Nanobody substitutions against 7,8-dihydroneopterin aldolase

The target is 7,8-dihydroneopterin aldolase from Piscirickettsiaceae: MDWIHIEGIRAQCVIGVHDWEKQSPQPIEIDLNLGCDLSAAGQSDDLTQTLDYKAITDDVLAWAQASRFELIETLAETLCQQLLDRYPLAQSVKMKLMKPHAVPYVGNVGLSIERHRGE

The starting nanobody, numbered sequentially along its chain, is: QVQLVESGGGLVQAGGSLRLSCAASGSLSDFSAKGWYRQAPGKQRELVAVIGVLDFPYYADSVEGRSTISSDNAKNTVYLQLSSLKPEDTAVYYCNAKELDSDTGLLIDDYWGQGTQVTVSS

Every structure and outcome here comes from computer prediction, and none has been measured.

The first mutant, Tyr58→Trp in CDR2, comes out ahead of the starting design in the prediction. Tyrosine lies against target Gln12 and Gln65 and hydrogen-bonds to the Gln12 backbone. Tryptophan gives up Gln12 and rests on Leu61 and Gln65, so covering nonpolar helix surface appears to be worth more than that bond. This mutant becomes the incumbent.

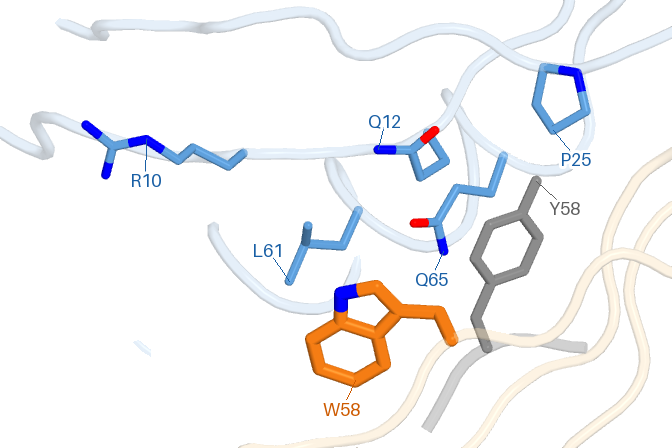
Tyr58→Trp near target Gln12, Leu61 and Gln65, with the old side chain gray, the new one orange and target residues blue. Each close-up shows one of several predicted models, with close polar atoms joined by dashes; a bond that most other predictions lack is treated as absent in the text.

Ser32→Leu in CDR1 with Gly105→Met in CDR3 brings a large predicted loss. Met105 reaches target Ser67 and Phe69, but Leu32 only grazes Ala66, where serine sat snugly, and binder Val53 loses target Ser67. The added bulk may crowd this edge of the site, though either substitution could be responsible. Neither is kept.

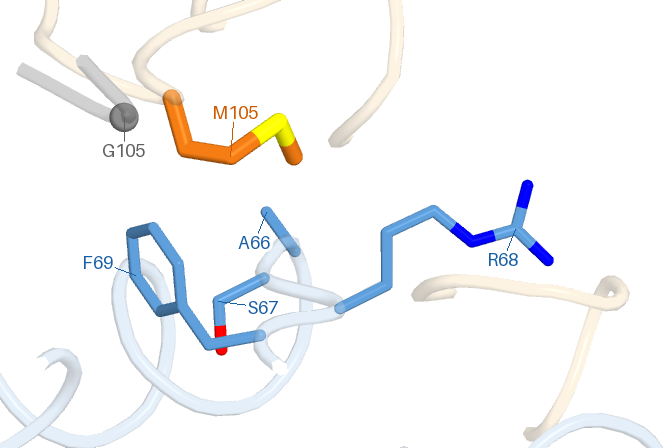
Gly105→Met beside target Ser67 and Phe69.

With Leu54→Ile and Trp58→Lys, both in CDR2, predicted affinity falls steeply. Leu54 had rested on target Val14, Gln23 and Ser24, and Trp58 on Leu61 and Gln65. The mutant has no reliable placement on the target, so there are no new contacts to interpret. Disturbing both hydrophobic anchors at once may be too much, and the incumbent stays.

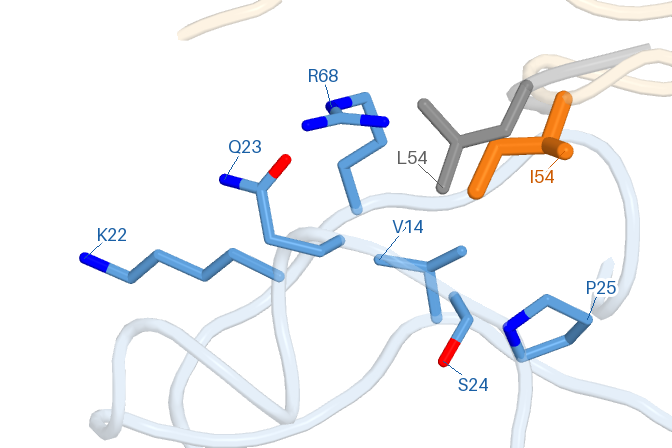
Leu54→Ile with target Val14, Gln23 and Ser24.

Lys98→Leu in CDR3 scores above the incumbent. Lysine lies across target Ala62 and Trp63, with its positive charge close to Arg86. Leucine keeps Ala62, and binder Ala33 now meets target Ala66. The likely benefit is an uncharged side chain on a nonpolar patch, free of repulsion from the arginine. Leu98 is carried forward.

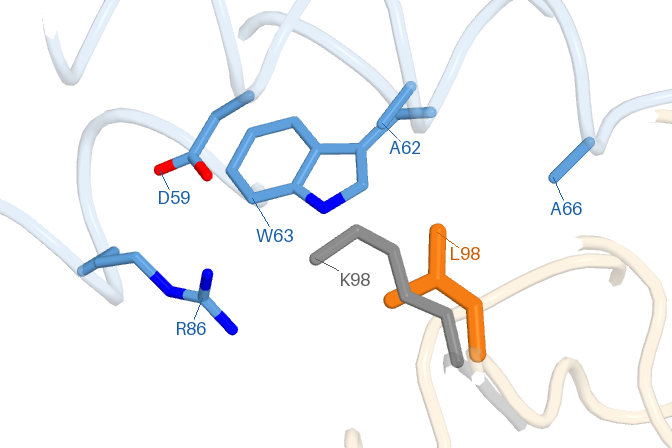
Lys98→Leu among target Ala62, Trp63 and Arg86.

The CDR2 pair Val53→Trp and Leu54→Ser comes out far behind in the prediction. Val53 had nestled among target Val14, Ala66 and Arg68, with a backbone-to-backbone hydrogen bond to Gln65. The nanobody now docks differently, with Trp53 on target Asp58 and Leu61 and Ser54 hydrogen-bonded to Asp59. The original site probably suits the compact aliphatic pair better, and both substitutions are dropped.

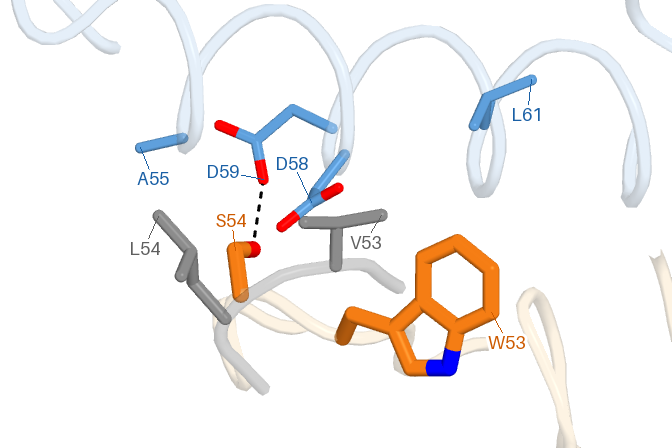
Val53→Trp and Leu54→Ser near target Asp58, Asp59 and Leu61, with the old binder laid onto the new pose.

Predicted affinity rises with Val50→Leu in CDR2 and Ser102→Pro in CDR3. Valine only brushes target Gln65, whereas the longer leucine settles against both Ala62 and Gln65. Position 102 has no consistent target contact before or after, although proline could stiffen the loop. Better filling at 50 is the visible explanation, but the two effects are not separated. Both join the incumbent.

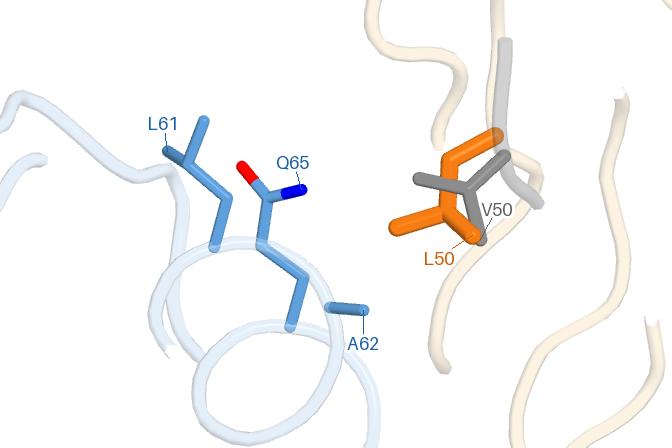
Val50→Leu against target Ala62 and Gln65.

Ser32→Trp combined with Gly105→Tyr scores far below the incumbent. Trp32 trades serine's contact with target Ala66 for Trp63, Ser67 and Thr78. Tyr105 lies on Phe69 and Thr74, where glycine hardly touched the target. Binder Leu107 gains target Gln82, but binder Val53 loses Ala66. As with the earlier enlargement of these positions, new contacts seem to come at the cost of CDR2's fit, so Ser32 and Gly105 stay.

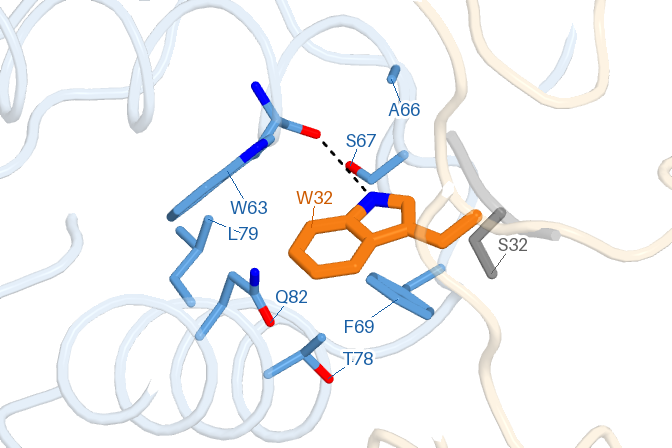
Ser32→Trp among target Trp63, Ser67 and Thr78, with the old binder laid onto the new pose.

Leu50→Met together with Leu107→Arg in CDR3 gives a predicted gain. Methionine holds the same target residues as leucine, Ala62 and Gln65. Arg107 merely skims Gln82, giving up leucine's backbone hydrogen bond to it and its contact with Trp63. Elsewhere, binder Ile108 takes over target Trp63, binder Leu98 replaces Leu100 on target Ala66, and binder Ser32 hydrogen-bonds to that alanine's backbone. The gain may come from this resettling and cannot be assigned to either substitution. Both are retained.

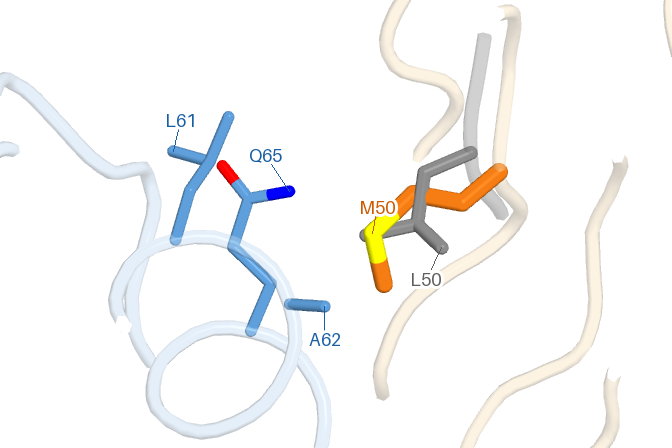
Leu50→Met with target Ala62 and Gln65.

Leu106→Val in CDR3 leaves predicted affinity essentially unchanged. Leucine lightly touches target Phe69, Thr74 and Thr78. Valine sits more firmly on Phe69 and makes a backbone hydrogen bond to Thr78, while binder Arg107 forms a salt bridge with target Asp85. These additions do not explain the flat outcome, and the incumbent keeps Leu106.

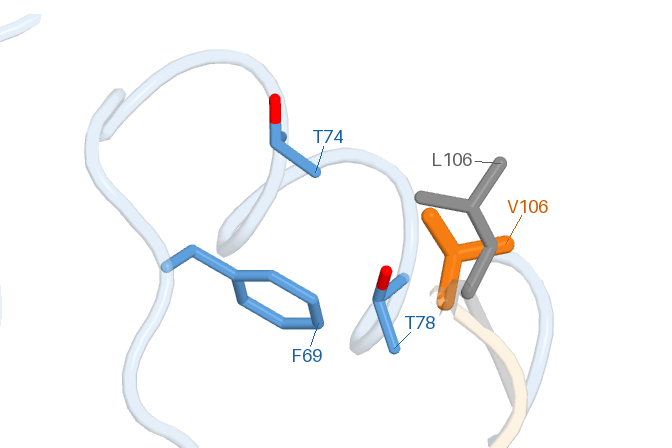
Leu106→Val near target Phe69, Thr74 and Thr78.

The Arg107→Lys mutant scores level with the incumbent. Both side chains are long and positive, and both only graze target Gln82, which suggests that nothing here depends on arginine's particular head group. Arg107 remains.

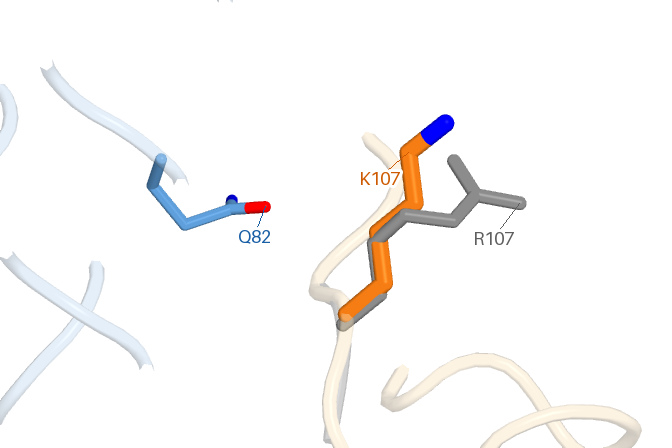
Arg107→Lys beside target Gln82.

For Val53→Lys with Leu100→Thr in CDR3, the predicted loss is large. Lys53 keeps valine's contacts with target Val14, Ala66, Ser67 and Arg68, and the backbone bond to Gln65. Position 100 exchanges a faint touch on Phe69 for one on Ala66, and binder Ser32 loses its hydrogen bond to the target. Such modest changes hardly account for the drop, although a positive charge beside target Arg68 may contribute. The pair is set aside.

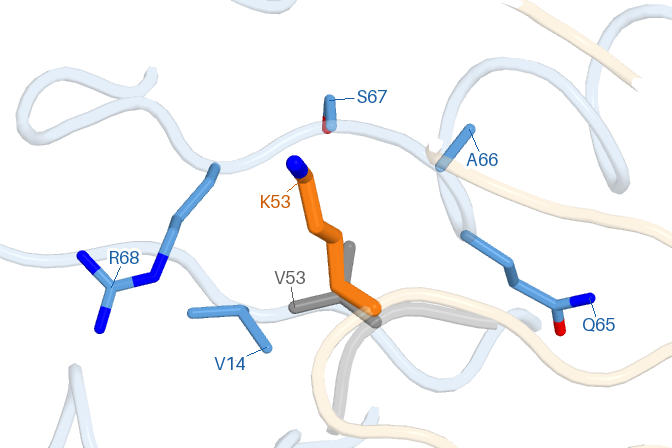
Val53→Lys among target Val14, Ala66, Ser67 and Arg68.

Leu54→His alone sends predicted affinity sharply down. The pose shifts, and histidine leaves leucine's site on target Val14, Gln23 and Ser24 for Ala55 and Asp58, hydrogen-bonding to the latter. Binder Val53 also loses target Ser67 and Arg68. Together with the paired isoleucine and serine mutants, this suggests that leucine's shape and nonpolar character help hold CDR2 in place. Leu54 stays.

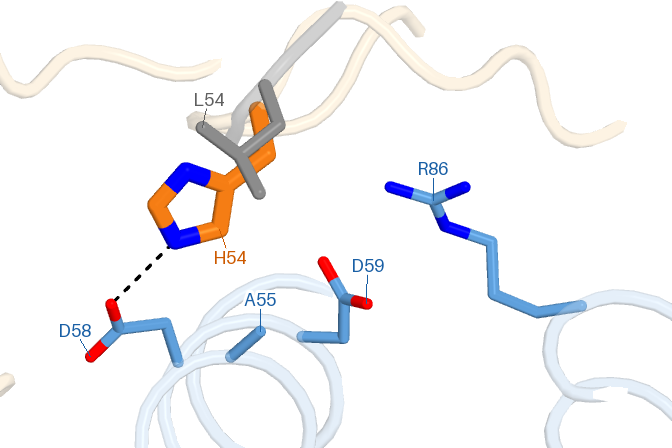
Leu54→His near target Ala55 and Asp58, with the old binder laid onto the new pose.

Asp110→Phe in CDR3 comes out behind in the prediction. Aspartate forms a salt bridge with target Arg86, and phenylalanine exchanges it for contact with Trp63. The aromatic packing apparently does not repay the lost charge pairing, and Asp110 is kept.

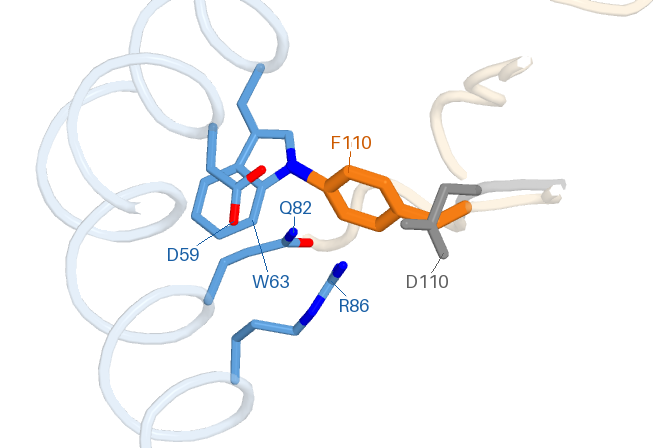
Asp110→Phe with target Trp63 and Arg86.

Leu98→Met yields neither a predicted gain nor a loss. Methionine keeps leucine's contacts with target Ala62 and Ala66 and adds Trp63, while binder Ser32 no longer packs against Ala66. Either uncharged, nonpolar side chain seems to serve, consistent with charge having been lysine's drawback. The incumbent is unchanged.

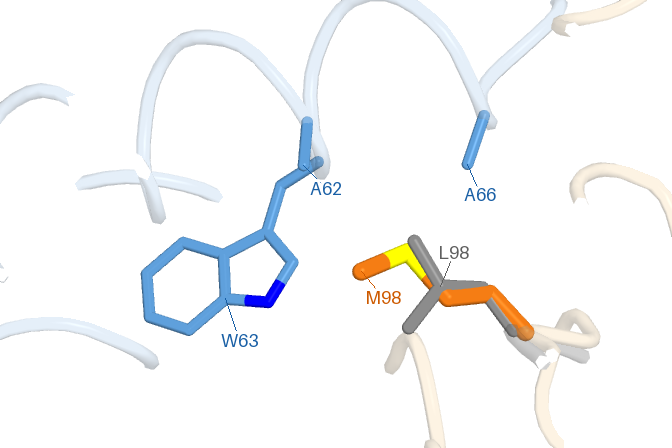
Leu98→Met against target Ala62, Trp63 and Ala66.

The CDR3 pair Leu100→Arg and Leu106→Tyr scores well below the incumbent, a large predicted loss. Both leucines had only light contacts, Leu100 with target Phe69 and Leu106 with Phe69, Thr74 and Thr78. No dependable pose emerges for the mutant, so contacts cannot show whether charge, bulk or loop shape is at fault. Neither substitution is adopted.

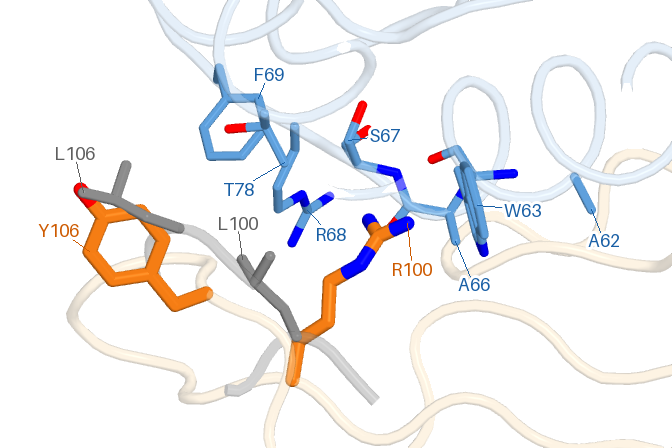
Leu100→Arg and Leu106→Tyr near target Ala66, Phe69 and Thr78, with the mutant laid onto the earlier design's pose.

The best design carries Val50→Met, Tyr58→Trp, Lys98→Leu, Ser102→Pro and Leu107→Arg. It has a confidently modelled interface and comes out far ahead of the start in the prediction. Its sequence is: QVQLVESGGGLVQAGGSLRLSCAASGSLSDFSAKGWYRQAPGKQRELVAMIGVLDFPWYADSVEGRSTISSDNAKNTVYLQLSSLKPEDTAVYYCNALELDPDTGLRIDDYWGQGTQVTVSS

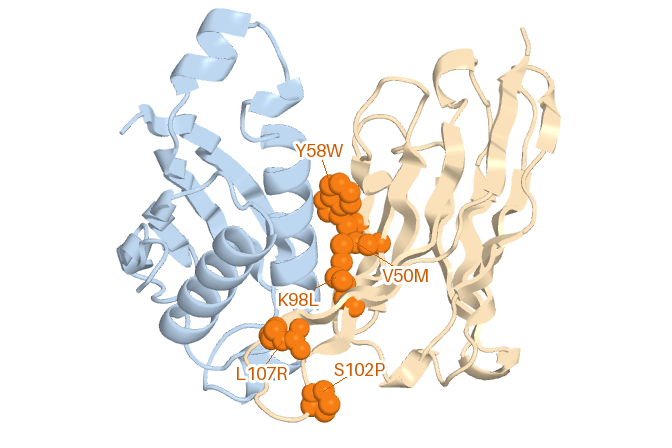
The final complex, with the target pale blue, the binder pale orange and side chains that differ from the start as orange spheres.

Against this target, the predictions favor nonpolar coverage of the helix face formed by Leu61, Ala62, Trp63, Gln65 and Ala66. The binder supplies it with tryptophan at 58, methionine or leucine at 50, leucine or methionine at 98, and Ile108. They also favor keeping binder Val53 and Leu54 against target Val14 and the surrounding loops, with the backbone bond from Val53 to target Gln65. Near target Arg86, they prefer an aspartate at binder 110 and no positive charge at 98. Binder Phe56 on target Pro25, and the framework hydrogen bonds from Gln44 and Leu47 to target Asp52 and Asp58, are present at both start and finish but remain untested.

Binder position 106 accepts leucine or valine, and 107 arginine or lysine. The predictions argue against replacing Leu54 or trading away the Asp110 salt bridge. On evidence from paired substitutions only, they also disfavor enlarging Ser32 and Gly105, putting bulk or positive charge at 53, and combining Arg100 with Tyr106.